# Minibinder edits at a tyrosine-centered site on RecX

A tyrosine flanked by leucines and charged side chains marks a largely helical surface of the regulatory protein RecX from Bacteroidota, the target of a 63-residue minibinder. All structures and binding effects reported here are computed, and none has been measured.

Target sequence, possibly a single domain of the protein: MKEVSENNVYKEALSKLEHYCAYQERCTIEIQQKLKDYDLSADDKKNLISHLIDSDLLNENRFALQYSRGKFRIKEWGKFRIQRQLRSKRISEETIQHALDQLDPNEYIEVFNALAIRKLEGIKTDHSLRKRKKLADLLLYRGWESELVYDKVRELIP

Starting binder sequence: MMTPEQKKEFEELLEILENAGPDGFYDFLSLLKVPETLSSEQIFDLHMAAMEKFGKTEEDLED

Computed backbone of the complex, before any changes:
Amino acid sequence: MKEVSENNVYKEALSKLEHYCAYQERCTIEIQQKLKDYDLSADDKKNLISHLIDSDLLNENRFALQYSRGKFRIKEWGKFRIQRQLRSKRISEETIQHALDQLDPNEYIEVFNALAIRKLEGIKTDHSLRKRKKLADLLLYRGWESELVYDKVRELIP
Amino acid sequence: MMTPEQKKEFEELLEILENAGPDGFYDFLSLLKVPETLSSEQIFDLHMAAMEKFGKTEEDLED
Repeated sequence: MKEVSENNVYKEALSKLEHYCAYQERCTIEIQQKLKDYDLSADDKKNLISHLIDSDLLNENRFALQYSRGKFRIKEWGKFRIQRQLRSKRISEETIQHALDQLDPNEYIEVFNALAIRKLEGIKTDHSLRKRKKLADLLLYRGWESELVYDKVRELIP
Repeated sequence: MMTPEQKKEFEELLEILENAGPDGFYDFLSLLKVPETLSSEQIFDLHMAAMEKFGKTEEDLED
């Protein structure tokens, strides 16, 4: 008897990837990484990914929106840090920009202000110039816009 | 899209970073805070490049 057909490996992979997508939003790179566990041709992997897209289980717009909202709210990242991470996941520039544009502008400023105050409280030096530099460095590293950062630093540390 | 002036300054700062010695991290970050031409995105990109070159973490900045 010949070995198990490629259709059986394909169906197993598809079932596992459907559950993988159902558990949480995924991007294409995550699916490609998971597919390395299966003995499938490049064409079969491409067909499997196309199926996940066609059935709306894999949607990079939804992924980017959820990723952006999550990193913003939980990690308090600004737009440039979120953008960098989405680029590393090979999300298109158009999809990234759309996701970032959906962040609520009022909430964006509120989270930034709260973060700035909280980070200032953790800075140990009492020298004003060093405080300003440290706070700016911390906020810039999290990807917040330089205009927001410099204005806030001057406000909080006159 | 970068203006010609922004592109020139960005490339100059990348060269400075590339040539920075092992103790040049904070000096480089101070250069980023004298911006009249750099965009917010350029400042972030250069900041991240510096963090990566010097192996710095957010905890290092808090210290």

That tyrosine is target Tyr141, and the binder meets it from helices 3 and 4. Each variant carries one edit and is compared with the current lead, the best design up to that point.

## Contacts around target Asp137 and Leu138

Leu29Ile alters a residue in binder helix 2 that rests against target Asp137. Predicted binding deteriorates versus the current lead, here the starting design. Isoleucine only grazes Asp137, perhaps because branching close to the backbone shortens its reach and suits a helix less well. Leu29 stays.

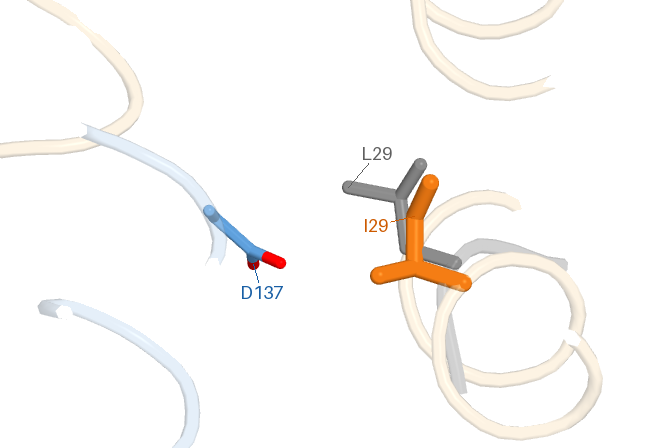
Leu29Ile beside target Asp137, with the old side chain in gray, the new one in orange and target residues in blue. The close-ups each come from a single predicted structure, whose polar contacts are dashed; a bond that most other predictions lack is treated as absent in the text.

Glu62Pro replaces a glutamate in binder helix 4 that forms a salt bridge with target Lys119 and touches Leu138. Judged against the current lead, it confers greatly diminished predicted binding. The variant cannot be placed reliably on the target. Proline removes the charge and probably distorts the helix end, so Glu62 is kept.

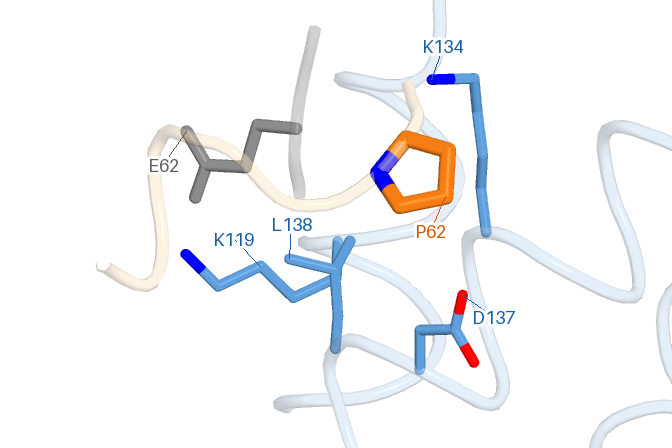
Glu62Pro laid onto the earlier design's pose, with target Lys119, Lys134, Asp137 and Leu138.

His47Phe changes a ring in binder helix 3 that lies against target Asp137 and Tyr141. Once the edit is made, the modelled interaction is strengthened. Phenylalanine keeps both contacts and adds target Leu140, while binder Ile43 gains target Ser146 and binder Leu61 loses Leu138. A larger, nonpolar ring likely suits this leucine and tyrosine surface better. The variant becomes the current lead.

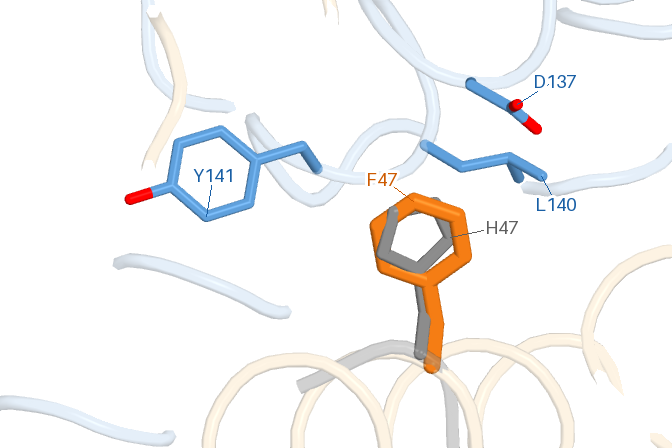
His47Phe with target Asp137, Leu140 and Tyr141.

## Binder helix 4

Glu58Asn edits a binder residue that lies along target Tyr141 and pairs with Arg142. Predicted binding deteriorates sharply, and the edit is dropped. No dependable binding geometry emerges, plausibly because the shorter, neutral amide cannot replace the salt bridge.

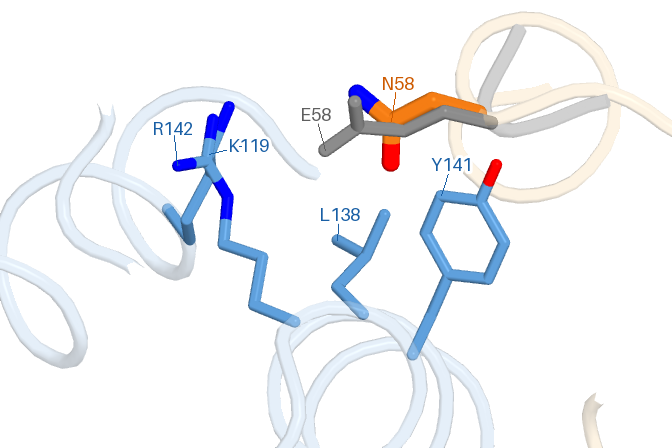
Glu58Asn with target Lys119, Leu138, Tyr141 and Arg142.

Leu61Val shortens a binder side chain that contacts target Asp137 and Tyr141. Against the current lead, it confers much weaker computed binding and is set aside. Valine retains both contacts, adds Leu138 and makes a backbone hydrogen bond to Lys134, so the contacts do not explain the loss. A looser fit or valine's weaker preference for helices may contribute.

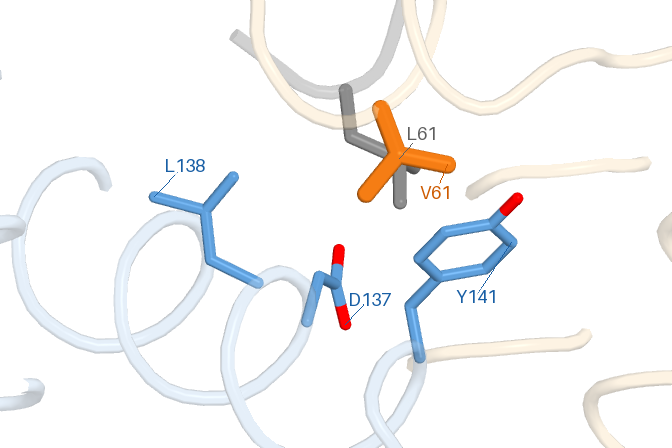
Leu61Val with target Asp137, Leu138 and Tyr141.

Glu58Phe puts an aromatic ring in place of the binder glutamate that meets target Tyr141 and Arg142. With this edit, the predicted interaction is severely undermined. The binder's placement becomes uncertain, suggesting that a ring beside the tyrosine cannot compensate for the missing charge. Glu58 remains.

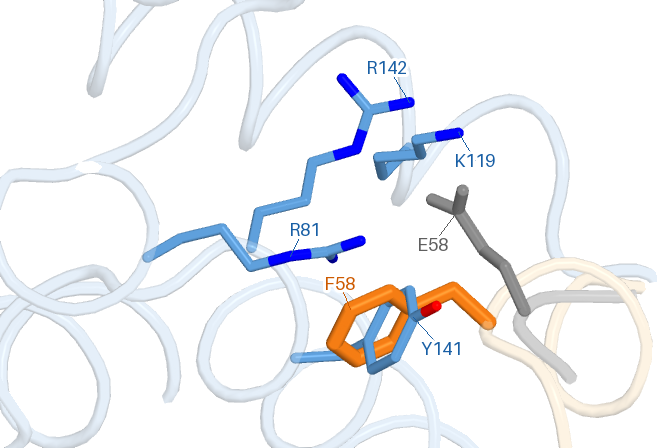
Glu58Phe laid onto the earlier design's pose, with target Arg81, Lys119, Tyr141 and Arg142.

Glu62Asp shortens the binder acid that reaches target Lys119 and Leu138. Modelled binding deteriorates versus the current lead. Aspartate loses both contacts and makes a backbone hydrogen bond to Lys134. Binder Leu32 gains a backbone hydrogen bond to target Tyr150, while binder Ile43 leaves Leu140. The position appears to need glutamate's reach as well as its charge, and the edit is discarded.

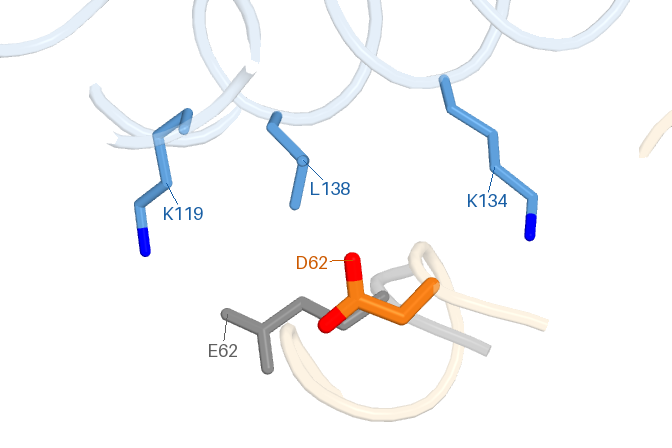
Glu62Asp with target Lys119, Lys134 and Leu138.

## The face of binder helix 3

Glu52Asp makes the same shortening in helix 3, where the binder glutamate forms a salt bridge with target Arg84. Relative to the current lead, it confers essentially no change in predicted binding. Aspartate keeps the bridge, perhaps because the flexible arginine can adjust, and binder Glu62 adds a backbone hydrogen bond to target Lys134. The edit is not adopted.

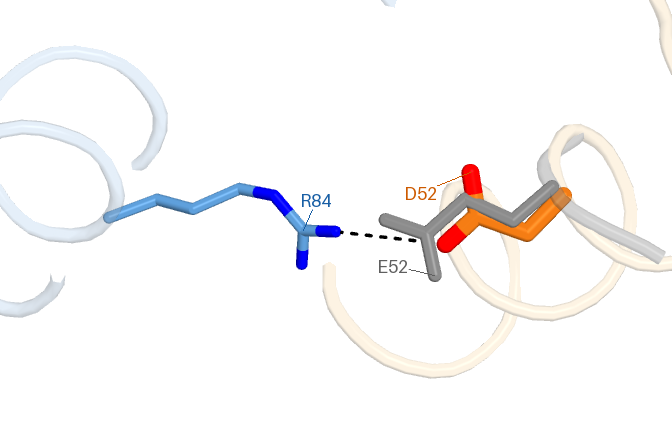
Glu52Asp with target Arg84.

Phe47Gln exchanges the binder ring that covers target Asp137, Leu140 and Tyr141 for a polar chain. Once it is made, the computed interaction is undermined. Glutamine still touches Leu140 and Tyr141 and hydrogen bonds to the Asp137 backbone. Binder Leu61 regains Leu138, and binder Ile43 loses Ser146. The hydrogen bond apparently does not repay the lost nonpolar surface, so Phe47 stays.

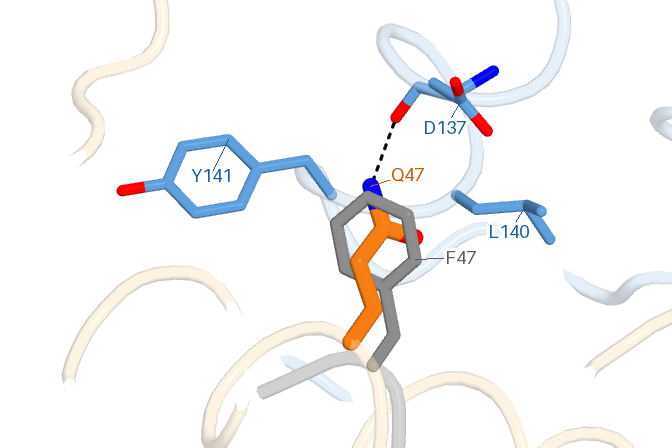
Phe47Gln with target Asp137, Leu140 and Tyr141.

Ile43Phe enlarges a binder residue seated against target Leu140 and Ser146. Predicted binding falls steeply, and Ile43 is retained. The ring touches only Leu140, and binder Glu41 loses its hydrogen bond to target Gln83. Binder Asp45 does gain a salt bridge with Arg84, and binder Leu61 reaches Leu138. These shifts suggest that the bulkier side chain nudges helix 3 out of position.

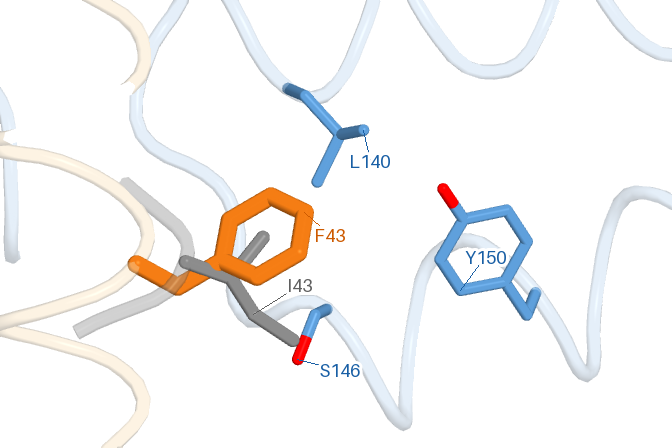
Ile43Phe with target Leu140, Ser146 and Tyr150.

Glu41Gln neutralizes a binder residue that touches target Phe80, hydrogen bonds to Gln83 and forms a salt bridge with Arg87. Judged against the current lead, it leaves expected binding about the same. Glutamine keeps only the Phe80 contact, which implies that the polar links add little, possibly because water competes for them. The lead keeps Glu41.

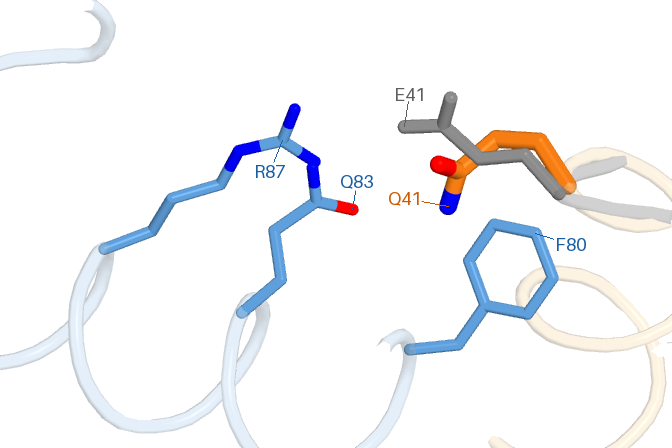
Glu41Gln with target Phe80, Gln83 and Arg87.

## Binder side chains beside target Tyr141

Leu61Tyr introduces a large ring where the binder leucine meets target Asp137 and Tyr141. With it, the modelled interaction is badly undermined, and the edit is rejected. The complex has no well-defined arrangement. Since the smaller valine also fares poorly, this spot probably calls for leucine's particular size and shape.

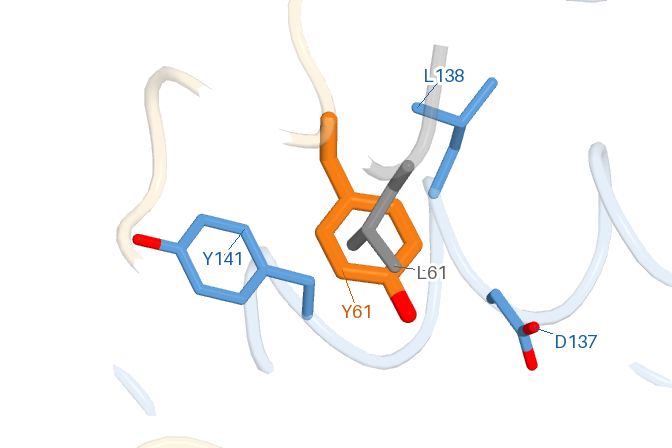
Leu61Tyr with target Asp137, Leu138 and Tyr141.

Phe47Asn places a short amide at the binder position facing target Asp137, Leu140 and Tyr141. Predicted binding deteriorates greatly, and the lead is unchanged. Asparagine loses Tyr141 and only brushes the other residues. Binder Ser40 and Ile43 lose contact with Glu145 and Ser146, respectively, although binder Glu58 settles against Arg142 and binder Leu61 against Leu138. Taken together, the variants at position 47 suggest that both bulk and nonpolar character matter.

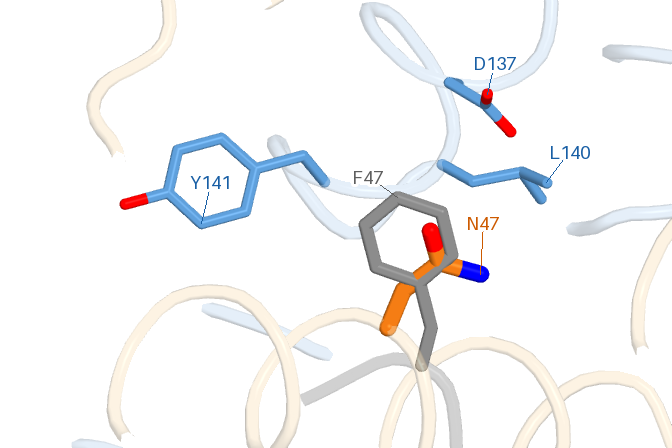
Phe47Asn with target Asp137, Leu140 and Tyr141.

## The end of binder helix 2, and position 58

Pro35Ala edits the binder loop after helix 2, where proline has no lasting contact with the target. Compared with the current lead, it confers improved predicted binding. Alanine makes no steady contact either, so the contacts leave the gain unexplained. A less constrained loop might let the helices settle more favorably. This variant, which also carries Phe47, becomes the current lead.

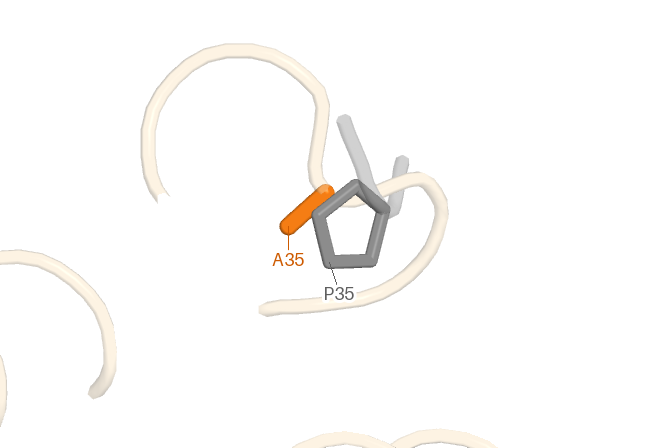
Pro35Ala, with no target residue close enough to be drawn.

Glu58Trp substitutes the largest aromatic side chain for the binder acid next to target Tyr141 and Arg142. Once it is made, the computed interaction is heavily undermined. No trustworthy placement is found, and as with phenylalanine, extra ring surface seems a poor substitute for the ion pair. The edit is dropped.

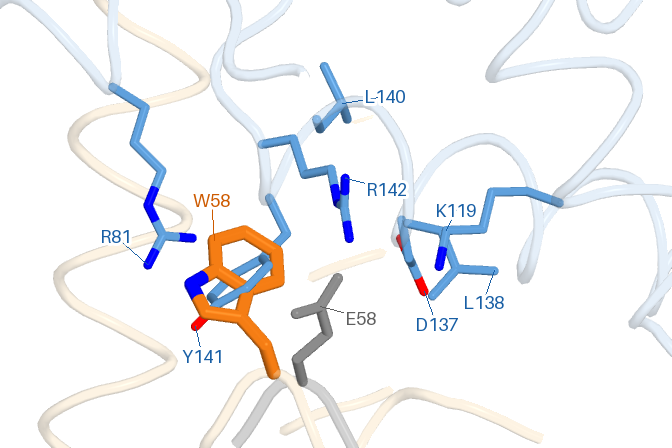
Glu58Trp laid onto the earlier design's pose, with target Arg81, Lys119, Asp137, Leu138, Leu140, Tyr141 and Arg142.

Glu58Arg reverses the charge of the same binder residue, the partner of target Tyr141 and Arg142. Predicted binding deteriorates sharply, and Glu58 stays. The binder's position is again unresolved. Repulsion from Arg142 may contribute, but loss of the negative charge is what all the replacements here share.

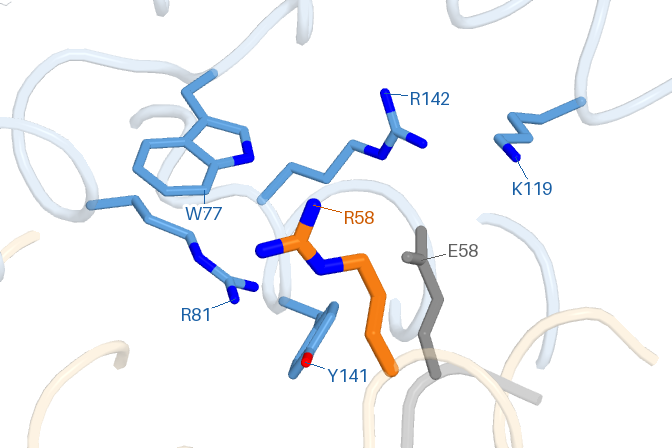
Glu58Arg laid onto the earlier design's pose, with target Trp77, Arg81, Lys119, Tyr141 and Arg142.

Val34Glu adds a charge at the end of binder helix 2, where valine makes no persistent target contact. Judged against the current lead, it confers improved modelled binding and is carried forward. Glutamate also stays clear of the target, but neighboring binder Lys33 now touches target Lys133, and the bridge from binder Glu52 to Arg84 disappears. The effect is probably indirect, perhaps through a more stable helix or general attraction to this basic surface.

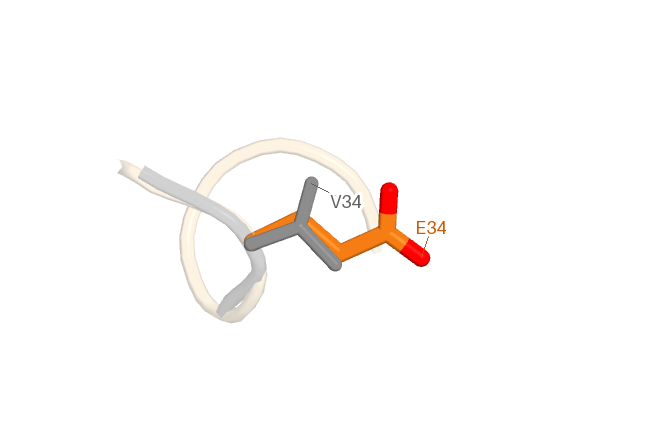
Val34Glu, with no target residue close enough to be drawn.

## The assembled interface

The best design overall combines Val34Glu, Pro35Ala and His47Phe. It is predicted to bind far better than the starting design, and its interface is modelled with confidence.

Final binder sequence: MMTPEQKKEFEELLEILENAGPDGFYDFLSLLKEAETLSSEQIFDLFMAAMEKFGKTEEDLED

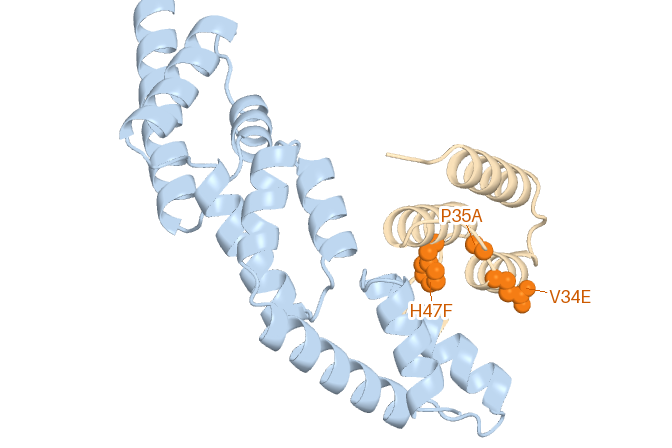
The whole final complex, with the target in pale blue, the binder in pale orange and side chains that differ from the start as orange spheres.

## What RecX wants from a binder

The predictions favor closely fitted nonpolar side chains around target Leu140 and Tyr141. Binder position 47 does best with phenylalanine, position 61 with leucine, and position 43 with isoleucine rather than a ring. Binder Phe44, Met48 and Met51 extend this surface toward target Phe80 and Arg84, though their importance is untested, as is that of the polar contacts from binder Ser30, Lys33, Ser40 and Asp63.

The predictions also favor glutamate at binder positions 58 and 62, facing target Arg142 and Lys119. The salt bridges from positions 41 and 52 appear less important. Away from direct contact, glutamate at 34 and alanine at 35 are preferred, and leucine is favored over isoleucine at 29. The changes to avoid, on this computed evidence, are removing the acid at 58, shortening it or introducing proline at 62, placing an amide at 47, adding a ring at 43, and making 61 either smaller or bulkier.